Client: How does a minibinder grip a surface that mixes aromatic and aliphatic side chains with acidic ones?

Consultant: It has to cover the greasy groups without stranding the charges. That is the problem on our target, a polymerase nucleotidyl transferase domain-containing protein from unclassified Nitrospinota. Every structure and binding effect here is computed, a model's judgment of the interface rather than a measurement.

Client: The target is: MLGSLNQIEEKALDEFKDNLNNIFKNRIKTMLLYGSKARGDYNRTSDIDVFILIEEGGYEVRDQIADMSYDIFLKYEVLISPRVIDINEYEVLNRWQTAFIKNLQRDGIKI

The starting binder is: MEELFEELDEKVKKSKLSPRIKKQLRNLLKMIYVQAENDPELKELYEELSKTVKTDEDLLKFGKIIFRYLRRKYPKEVFIKIRREAIKYFSSR

Co-folded model of the target and the binder:
């Protein structure tokens, strides 16, 4: 139970996770809630920012995940904004300790 | 743009899709209507895709492609603003 999410948002996120796991299985290395929902400074229009670390990504993977977020939006009217990063890209961002990575490591909540 | 909007909006209204799905698709059409004047690429995409819409399944595919375009092109804050403005515009009519 994530305190920042209402019941509908929780159902939407759970279904989104299930859809991802059904398609990508063990290729997904981690999923983190981040952004305003993770920090607790969200408002009524805030979407759900989800970081997804995947073994191997690309345009095709990102398109598939975008389609899944559309299906969720259509069903629940909940906006999930996935940020998909493959392992190689993550290693570069982490090596440079970018603001994004620092914020993710500070605020991210495993889901 | 207005004639095409009305044609697709009627197809959504007459579809056998659930009321929630109809509402979301109609909201996407409203967003296109408001944003196309400022986004020629969106206008062209809309016009080409509308030619392919025959069935309820085609309506769903149409929605997926438009949603993907908007989420890819615009930051989330802009997407939400466009949606809010489109709904407000059509409510004042």
């Amino acid at each position: 139970m994530l305190g920042s999410l209402n019941q509908i948002e929780e159902k939407a996120l759970d279904e989104f996770k299930d859809n991802l796991n059904n398609i990508f299985k063990n290729r997904i290395k981690t999923m983190l809630l981040y952004g305003s929902k993770a920090r607790g400074d969200y408002n009524r229009t805030s979407d759900i920012d989800v970081f997804i670390l995947i073994e191997e990504g690309g345009y095709e993977v990102r398109d598939q995940i975008a389609d899944m977020s559309y299906d969720i939006f259509l069903k629940y009217e909940v906006l999930i904004s996935p940020r998909v990063i493959d392992i190689n890209e993550y290693e570069v961002l982490n090596r440079w300790q970018t603001a994004f990575i620092k914020n993710l490591q500070r605020d991210g909540i495993k889901i | 743009m207005e004639e095409l909007f009305e044609e697709l909006d009627e197809k959504v209204k007459k579809s056998k899709l659930s009321p929630r799905i109809k509402k979301q698709l109609r909201n996407l059409l409203k967003m296109i209507y408001v944003q196309a004047e400022n986004d020629p690429e969106l206008k062209e995409l809309y016009e080409e895709l509308s030619k392919t819409v025959k069935t309820d399944e085609d309506l769903l595919k149409f929605g997926k492609i438009i949603f993907r375009y908007l989420r890819r092109k615009y930051p989330k804050e802009v997407f939400i603003k466009i949606r809010r403005e489109a709904i407000k515009y059509f409510s004042s009519r």

What if the binder takes isoleucine 21 to valine and valine 34 to isoleucine in helix 2, plus isoleucine 80 to leucine and arginine 83 to tyrosine in helix 5?

Consultant: A predicted gain, making this the reference, our best design so far. The start has no reliable placement. Now Val21 meets the target's Leu74, Leu80 its Asp47 and Leu79, and Tyr83 its Phe73, while Ile34 makes no consistent contact. Nonpolar packing may help, but the credit is shared.

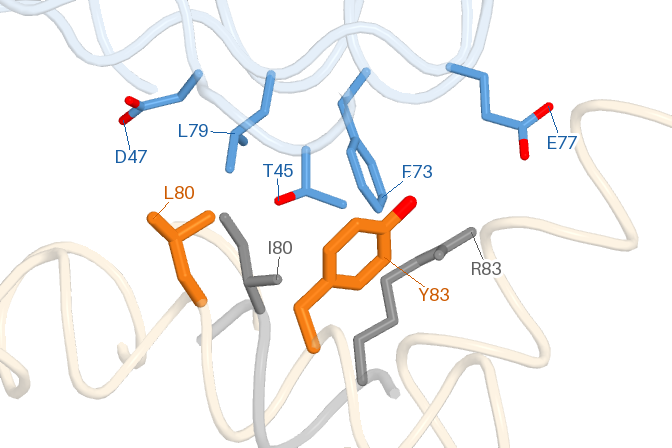
Isoleucine 80 to leucine and arginine 83 to tyrosine near target Asp47, Phe73 and Leu79, with old side chains gray, new ones orange and the target blue. Throughout, dashed lines are the polar contacts of just the one model drawn; the text follows the consensus of the predictions, so the two can differ.

Client: And lysine 76 to arginine, in helix 5?

Consultant: That is a predicted loss. Both residues form salt bridges with the target's Asp47 and Asp49, but packing moves from Asp49 to Asp47, and binder Leu25 leaves target Leu74. The larger charged group may shift the binder.

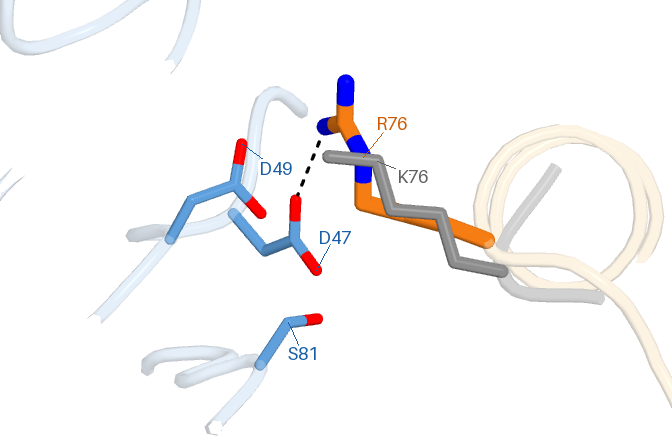
Lysine 76 to arginine, with target Asp47 and Asp49.

Client: Arginine 20 to tyrosine, in helix 2?

Consultant: The predicted loss is large. Arginine hydrogen-bonds to the backbone of target Lys75; with tyrosine, the binder has no dependable placement. Perhaps the rigid ring fits poorly.

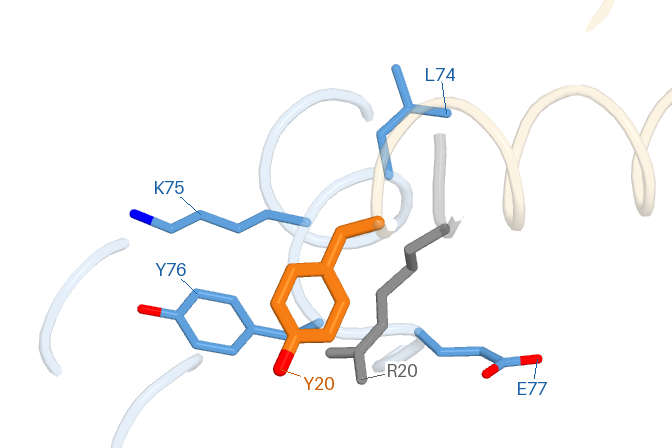
Arginine 20 to tyrosine, with target Lys75 and Glu77.

Client: What about leucine 28 to lysine, on that helix?

Consultant: Another large predicted loss. Leucine only grazes target Tyr70, yet lysine leaves the docking uncertain, possibly by bringing charge against an aromatic patch.

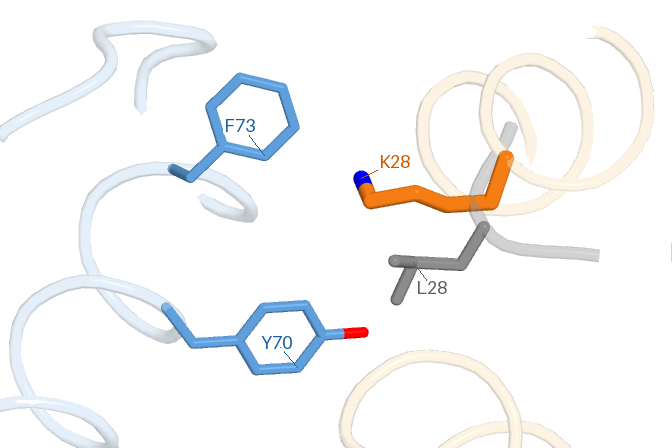
Leucine 28 to lysine, with target Tyr70 and Phe73.

Client: Leucine 59 to glutamate and glycine 63 to alanine in helix 4, with tyrosine 83 to leucine?

Consultant: Together they bring a steep predicted loss. Leu59 and Gly63 brush the target's Tyr70, and Tyr83 rests on its Phe73. The variant has no trustworthy placement, and any of the changes could be responsible.

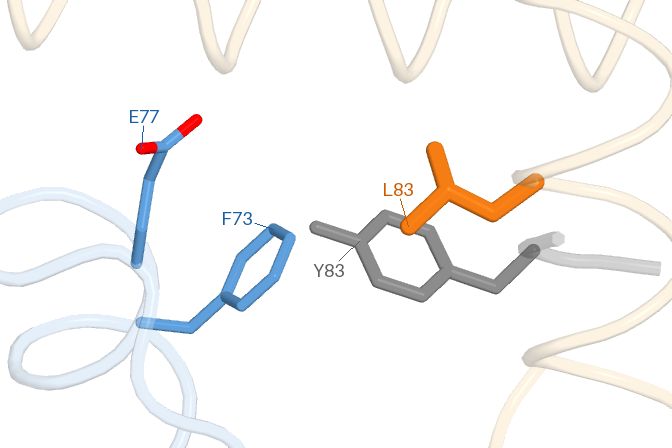
Tyrosine 83 to leucine, with target Phe73 and Glu77.

Client: Glycine 63 to lysine alone?

Consultant: A large predicted loss, again without reliable docking. Glycine's closeness to target Tyr70 may leave little room for a side chain.

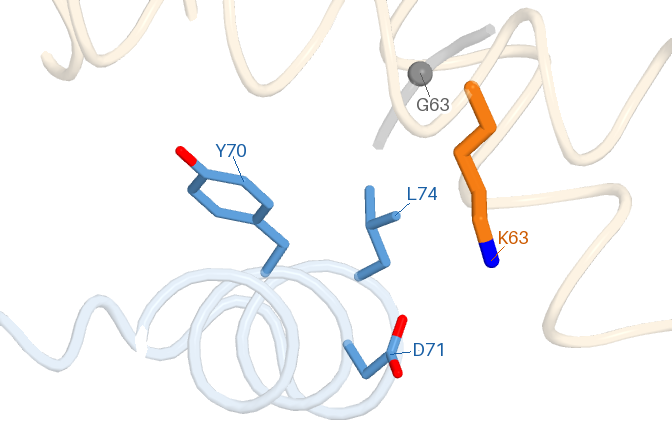
Glycine 63 to lysine, with target Tyr70, Asp71 and Leu74.

Client: Lysine 30 to phenylalanine, in helix 2?

Consultant: This earns a predicted gain and becomes the reference. Neither residue touches the target consistently. Binder Arg71 newly packs against target Leu79, but the contacts don't really explain the result.

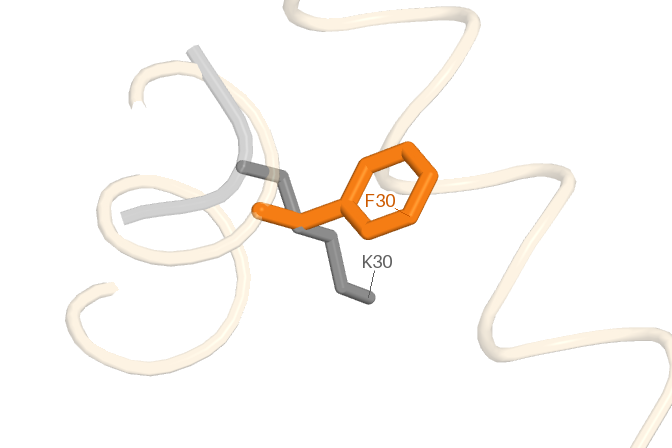
Lysine 30 to phenylalanine, with no target residue close enough to draw.

Client: Leucine 25 to tryptophan, also in helix 2?

Consultant: The model predicts a large loss. Leucine lies against target Leu74, whereas tryptophan finds no stable partner, and binder Leu28 loses target Phe73. Leucine's shape seems to matter more than greasy bulk.

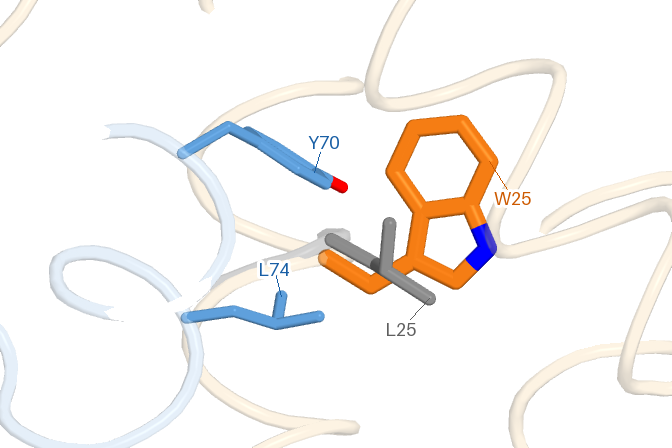
Leucine 25 to tryptophan, with target Tyr70 and Leu74.

Client: Leucine 25 to isoleucine, lysine 64 to methionine in helix 4, and tyrosine 83 to isoleucine?

Consultant: A heavy predicted loss, with no credible placement. The originals cover the target's Leu74, Asp67, Tyr70 and Phe73. Methionine removes a positive charge near Asp67, though that effect isn't isolated.

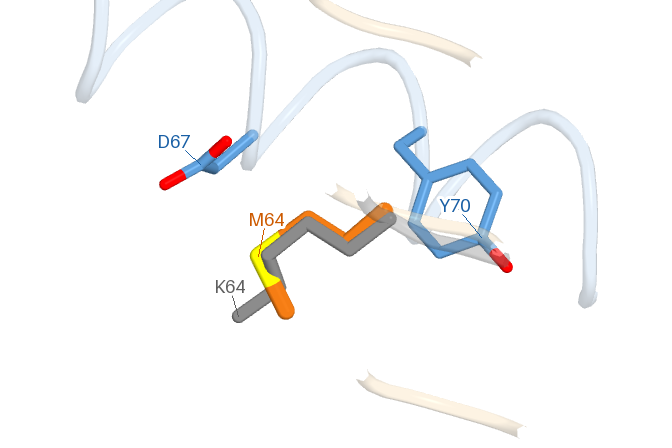
Lysine 64 to methionine, with target Asp67 and Tyr70.

Client: Leucine 25 to serine and lysine 76 to isoleucine, with phenylalanine 67 to tyrosine and arginine 68 to methionine in helix 4?

Consultant: The predicted loss is severe. Ser25 lets go of target Leu74, and Tyr67 keeps the aromatic contacts but drops target Ser69. Met68 and Ile76 forfeit salt bridges to the target's Asp67, Asp47 and Asp49. Nonpolar substitutes probably serve those acids poorly.

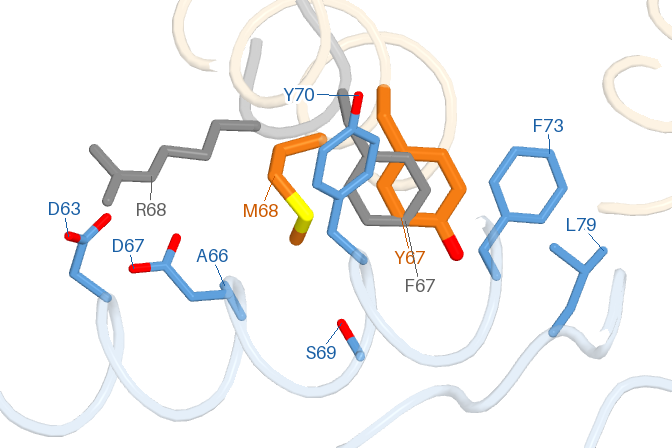
Phenylalanine 67 to tyrosine and arginine 68 to methionine, with target Asp67, Tyr70 and Phe73.

Client: Alanine 36 to serine in helix 2, arginine 71 to leucine in helix 4, and isoleucine 82 to leucine in helix 5?

Consultant: These give a predicted gain and carry forward into the reference. Arg71 touches the target's Leu79 and hydrogen-bonds to its Ser81; Leu71 instead meets its Ala66, a natural nonpolar partner. The other positions make no lasting contact, but may still contribute.

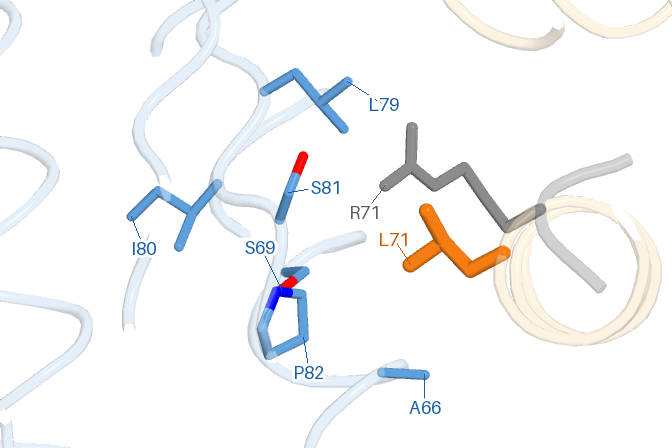
Arginine 71 to leucine, with target Ala66, Leu79 and Ser81.

Client: Glutamine 24 to arginine in helix 2, leucine 25 to isoleucine, lysine 64 to isoleucine and tyrosine 83 to phenylalanine?

Consultant: A large predicted loss. In the reference, Gln24 hydrogen-bonds to the backbone of target Phe73, while the others pack against the target's Leu74, Tyr70 and Phe73. The variant docks unreliably, so blame can't be assigned.

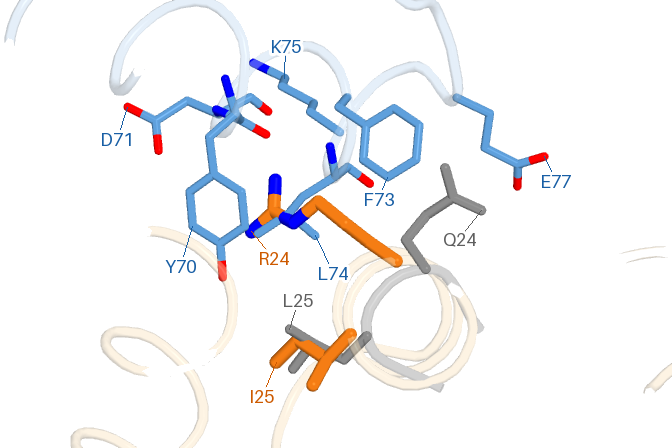
Glutamine 24 to arginine and leucine 25 to isoleucine, laid onto the earlier design's pose near target Phe73, Leu74 and Glu77.

Client: Lysine 23 to arginine in helix 2, glutamine 24 to leucine, leucine 25 to serine and phenylalanine 67 to isoleucine?

Consultant: That design shows a predicted loss. Arg23 drops the salt bridge to target Glu77, Leu24 cannot make glutamine's hydrogen bond, and Ser25 leaves target Leu74. Ile67 trades the target's Ser69 and Leu79 for Leu74. These effects may add up.

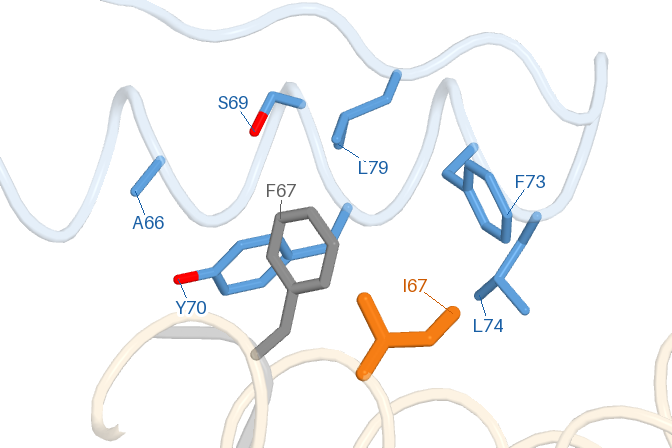
Phenylalanine 67 to isoleucine, with target Tyr70, Phe73 and Leu79.

Client: Leucine 71 to methionine?

Consultant: The prediction is essentially unchanged, so leucine stays. Methionine leaves the target's Ala66 and skims its Ile80, Ser81 and Pro82, suggesting the Ala66 contact is dispensable.

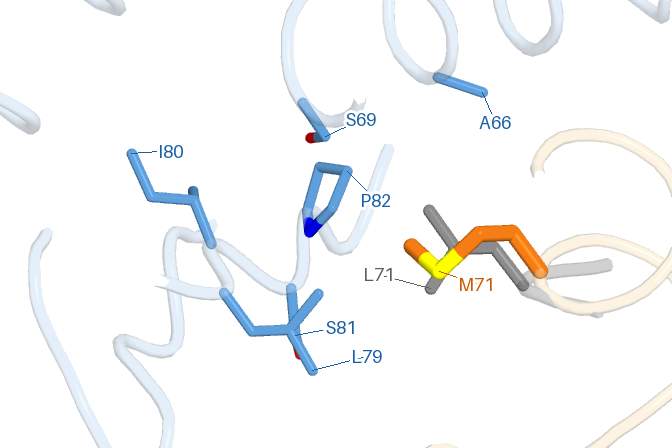
Leucine 71 to methionine, with target Ala66, Ser81 and Pro82.

Client: Glutamine 24 to leucine, leucine 28 to isoleucine, leucine 71 to glutamate and lysine 76 to glutamine?

Consultant: A big predicted loss. Leu24 keeps its packing but not the hydrogen bond, Ile28 slips off target Phe73, and Glu71 leaves target Ala66. Gln76 replaces salt bridges with hydrogen bonds to the target's Asp49 and Ser81. A more negative binder plausibly suits this acidic region less.

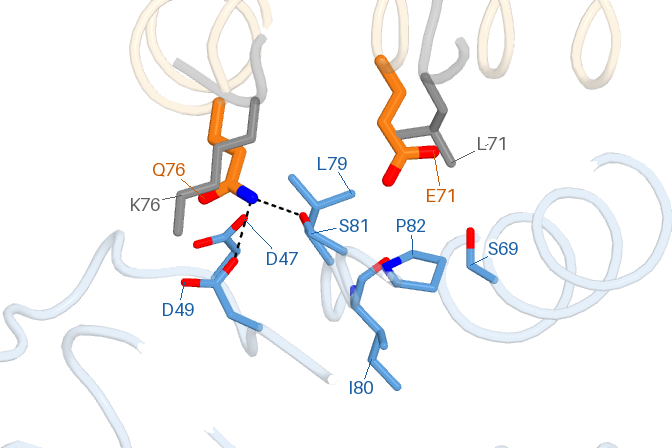
Lysine 76 to glutamine and leucine 71 to glutamate, with target Asp47, Asp49 and Ser81.

Client: Isoleucine 32 to glycine in helix 2, threonine 52 to lysine in helix 3, and serine 91 to alanine in helix 5?

Consultant: No real predicted change, and the reference stands. None of these positions engages the target before or after. Some packing against the target's Phe73 and Leu74 disappears elsewhere, without evident cost.

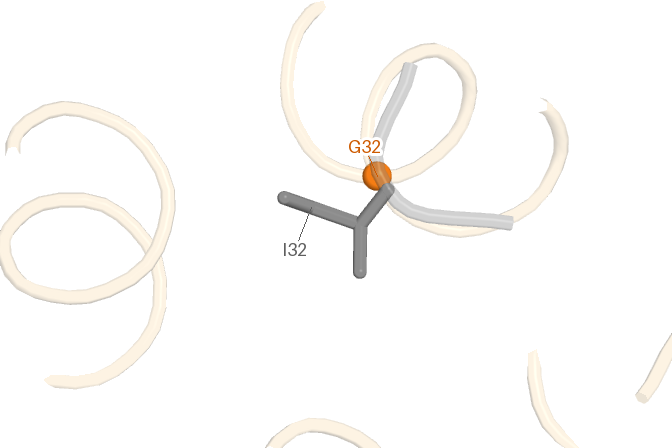
Isoleucine 32 to glycine, with no target residue close enough to draw.

Client: Leucine 28 to valine?

Consultant: This causes a large predicted loss. Leucine spans the target's Tyr70 and Phe73, while valine reaches only Phe73, and binder Val21 and Leu25 leave target Leu74. The shorter, branched side chain may unsettle helix 2.

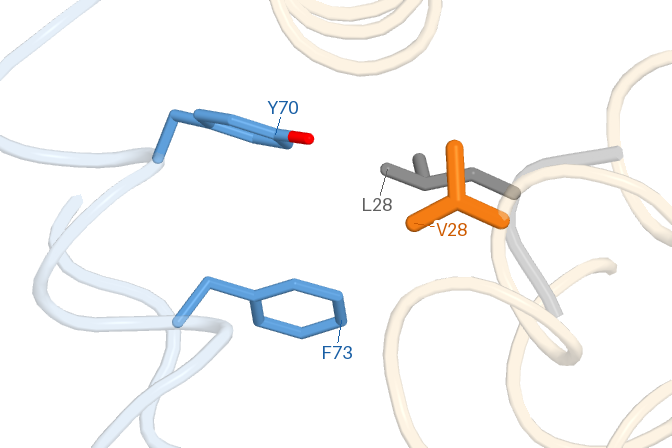
Leucine 28 to valine, with target Tyr70 and Phe73.

Client: Arginine 20 to valine, valine 21 to phenylalanine, and arginine 84 to serine in helix 5?

Consultant: The prediction stays level, so none is kept. Val20 gives up arginine's hydrogen bond and its salt bridge to target Glu77, and Ser84 loses a faint touch on target Thr45. Phe21 covers the target's Lys75 as well as Leu74, perhaps compensating.

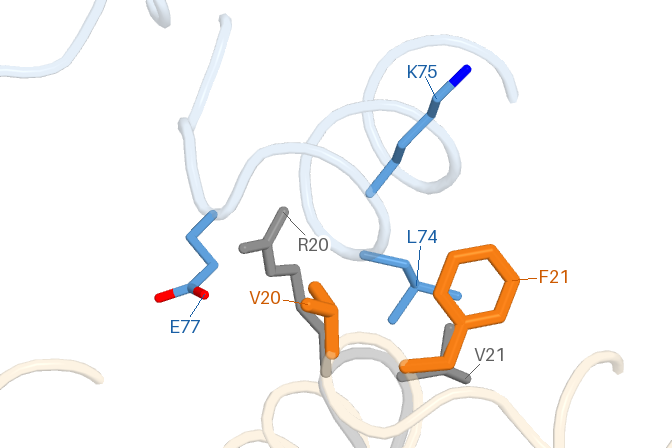
Arginine 20 to valine and valine 21 to phenylalanine, with target Leu74, Lys75 and Glu77.

Client: Serine 50 to alanine, in helix 3?

Consultant: No appreciable predicted change, which fits a position where neither residue holds a target contact.

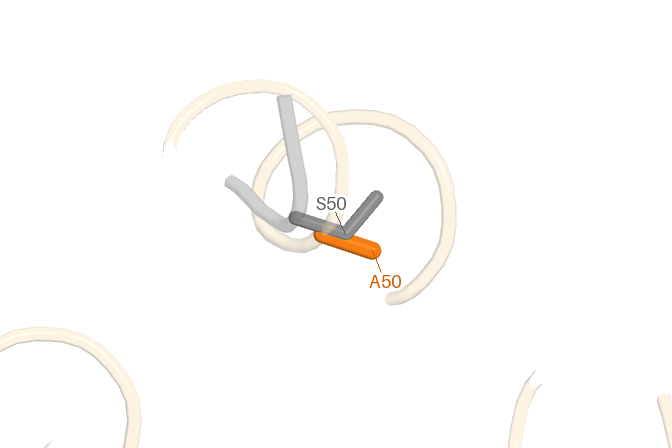
Serine 50 to alanine, with no target residue close enough to draw.

Client: Which design is best overall?

Consultant: The reference carrying Val21, Phe30, Ile34, Ser36, Leu71, Leu80, Leu82 and Tyr83. It shows a large predicted gain over the start, with a confidently modelled interface.

Its sequence is: MEELFEELDEKVKKSKLSPRVKKQLRNLLFMIYIQSENDPELKELYEELSKTVKTDEDLLKFGKIIFRYLLRKYPKEVFLKLYREAIKYFSSR

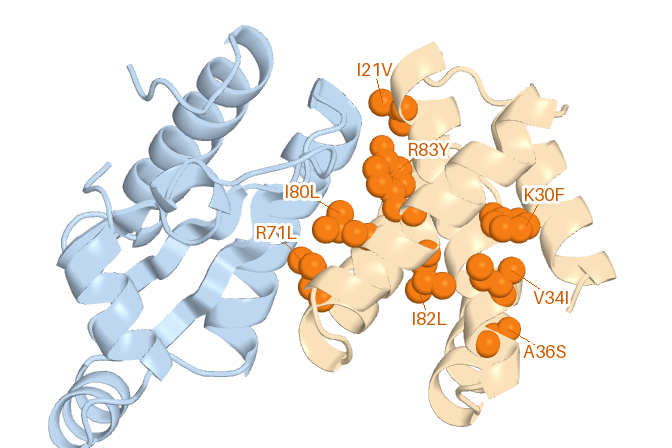
The final complex, with the target pale blue, the binder pale orange and side chains that differ from the start as orange spheres.

Client: So what does this target want?

Consultant: The predictions favor nonpolar cover for its Tyr70, Phe73, Leu74 and Leu79, supplied by binder Leu25, Leu28, Phe67, Phe79, Leu80 and Tyr83, with Gln24 hydrogen-bonding to the target backbone. Around that patch they favor positive charges: binder Lys76 for target Asp47 and Asp49, Arg68 for Asp67, Arg72 for Asp63, and Lys23 for Glu77.

The clearest evidence, from single changes, supports keeping the binder's Leu25, Leu28, Gly63 and Lys76, while position 71 accepts leucine or methionine. The predictions argue against a ring at 20 or 25, lysine at 28 or 63, valine at 28, and even arginine at 76. Stripping positive charge from beside the aspartates also looks unfavorable, though that rests on combined changes.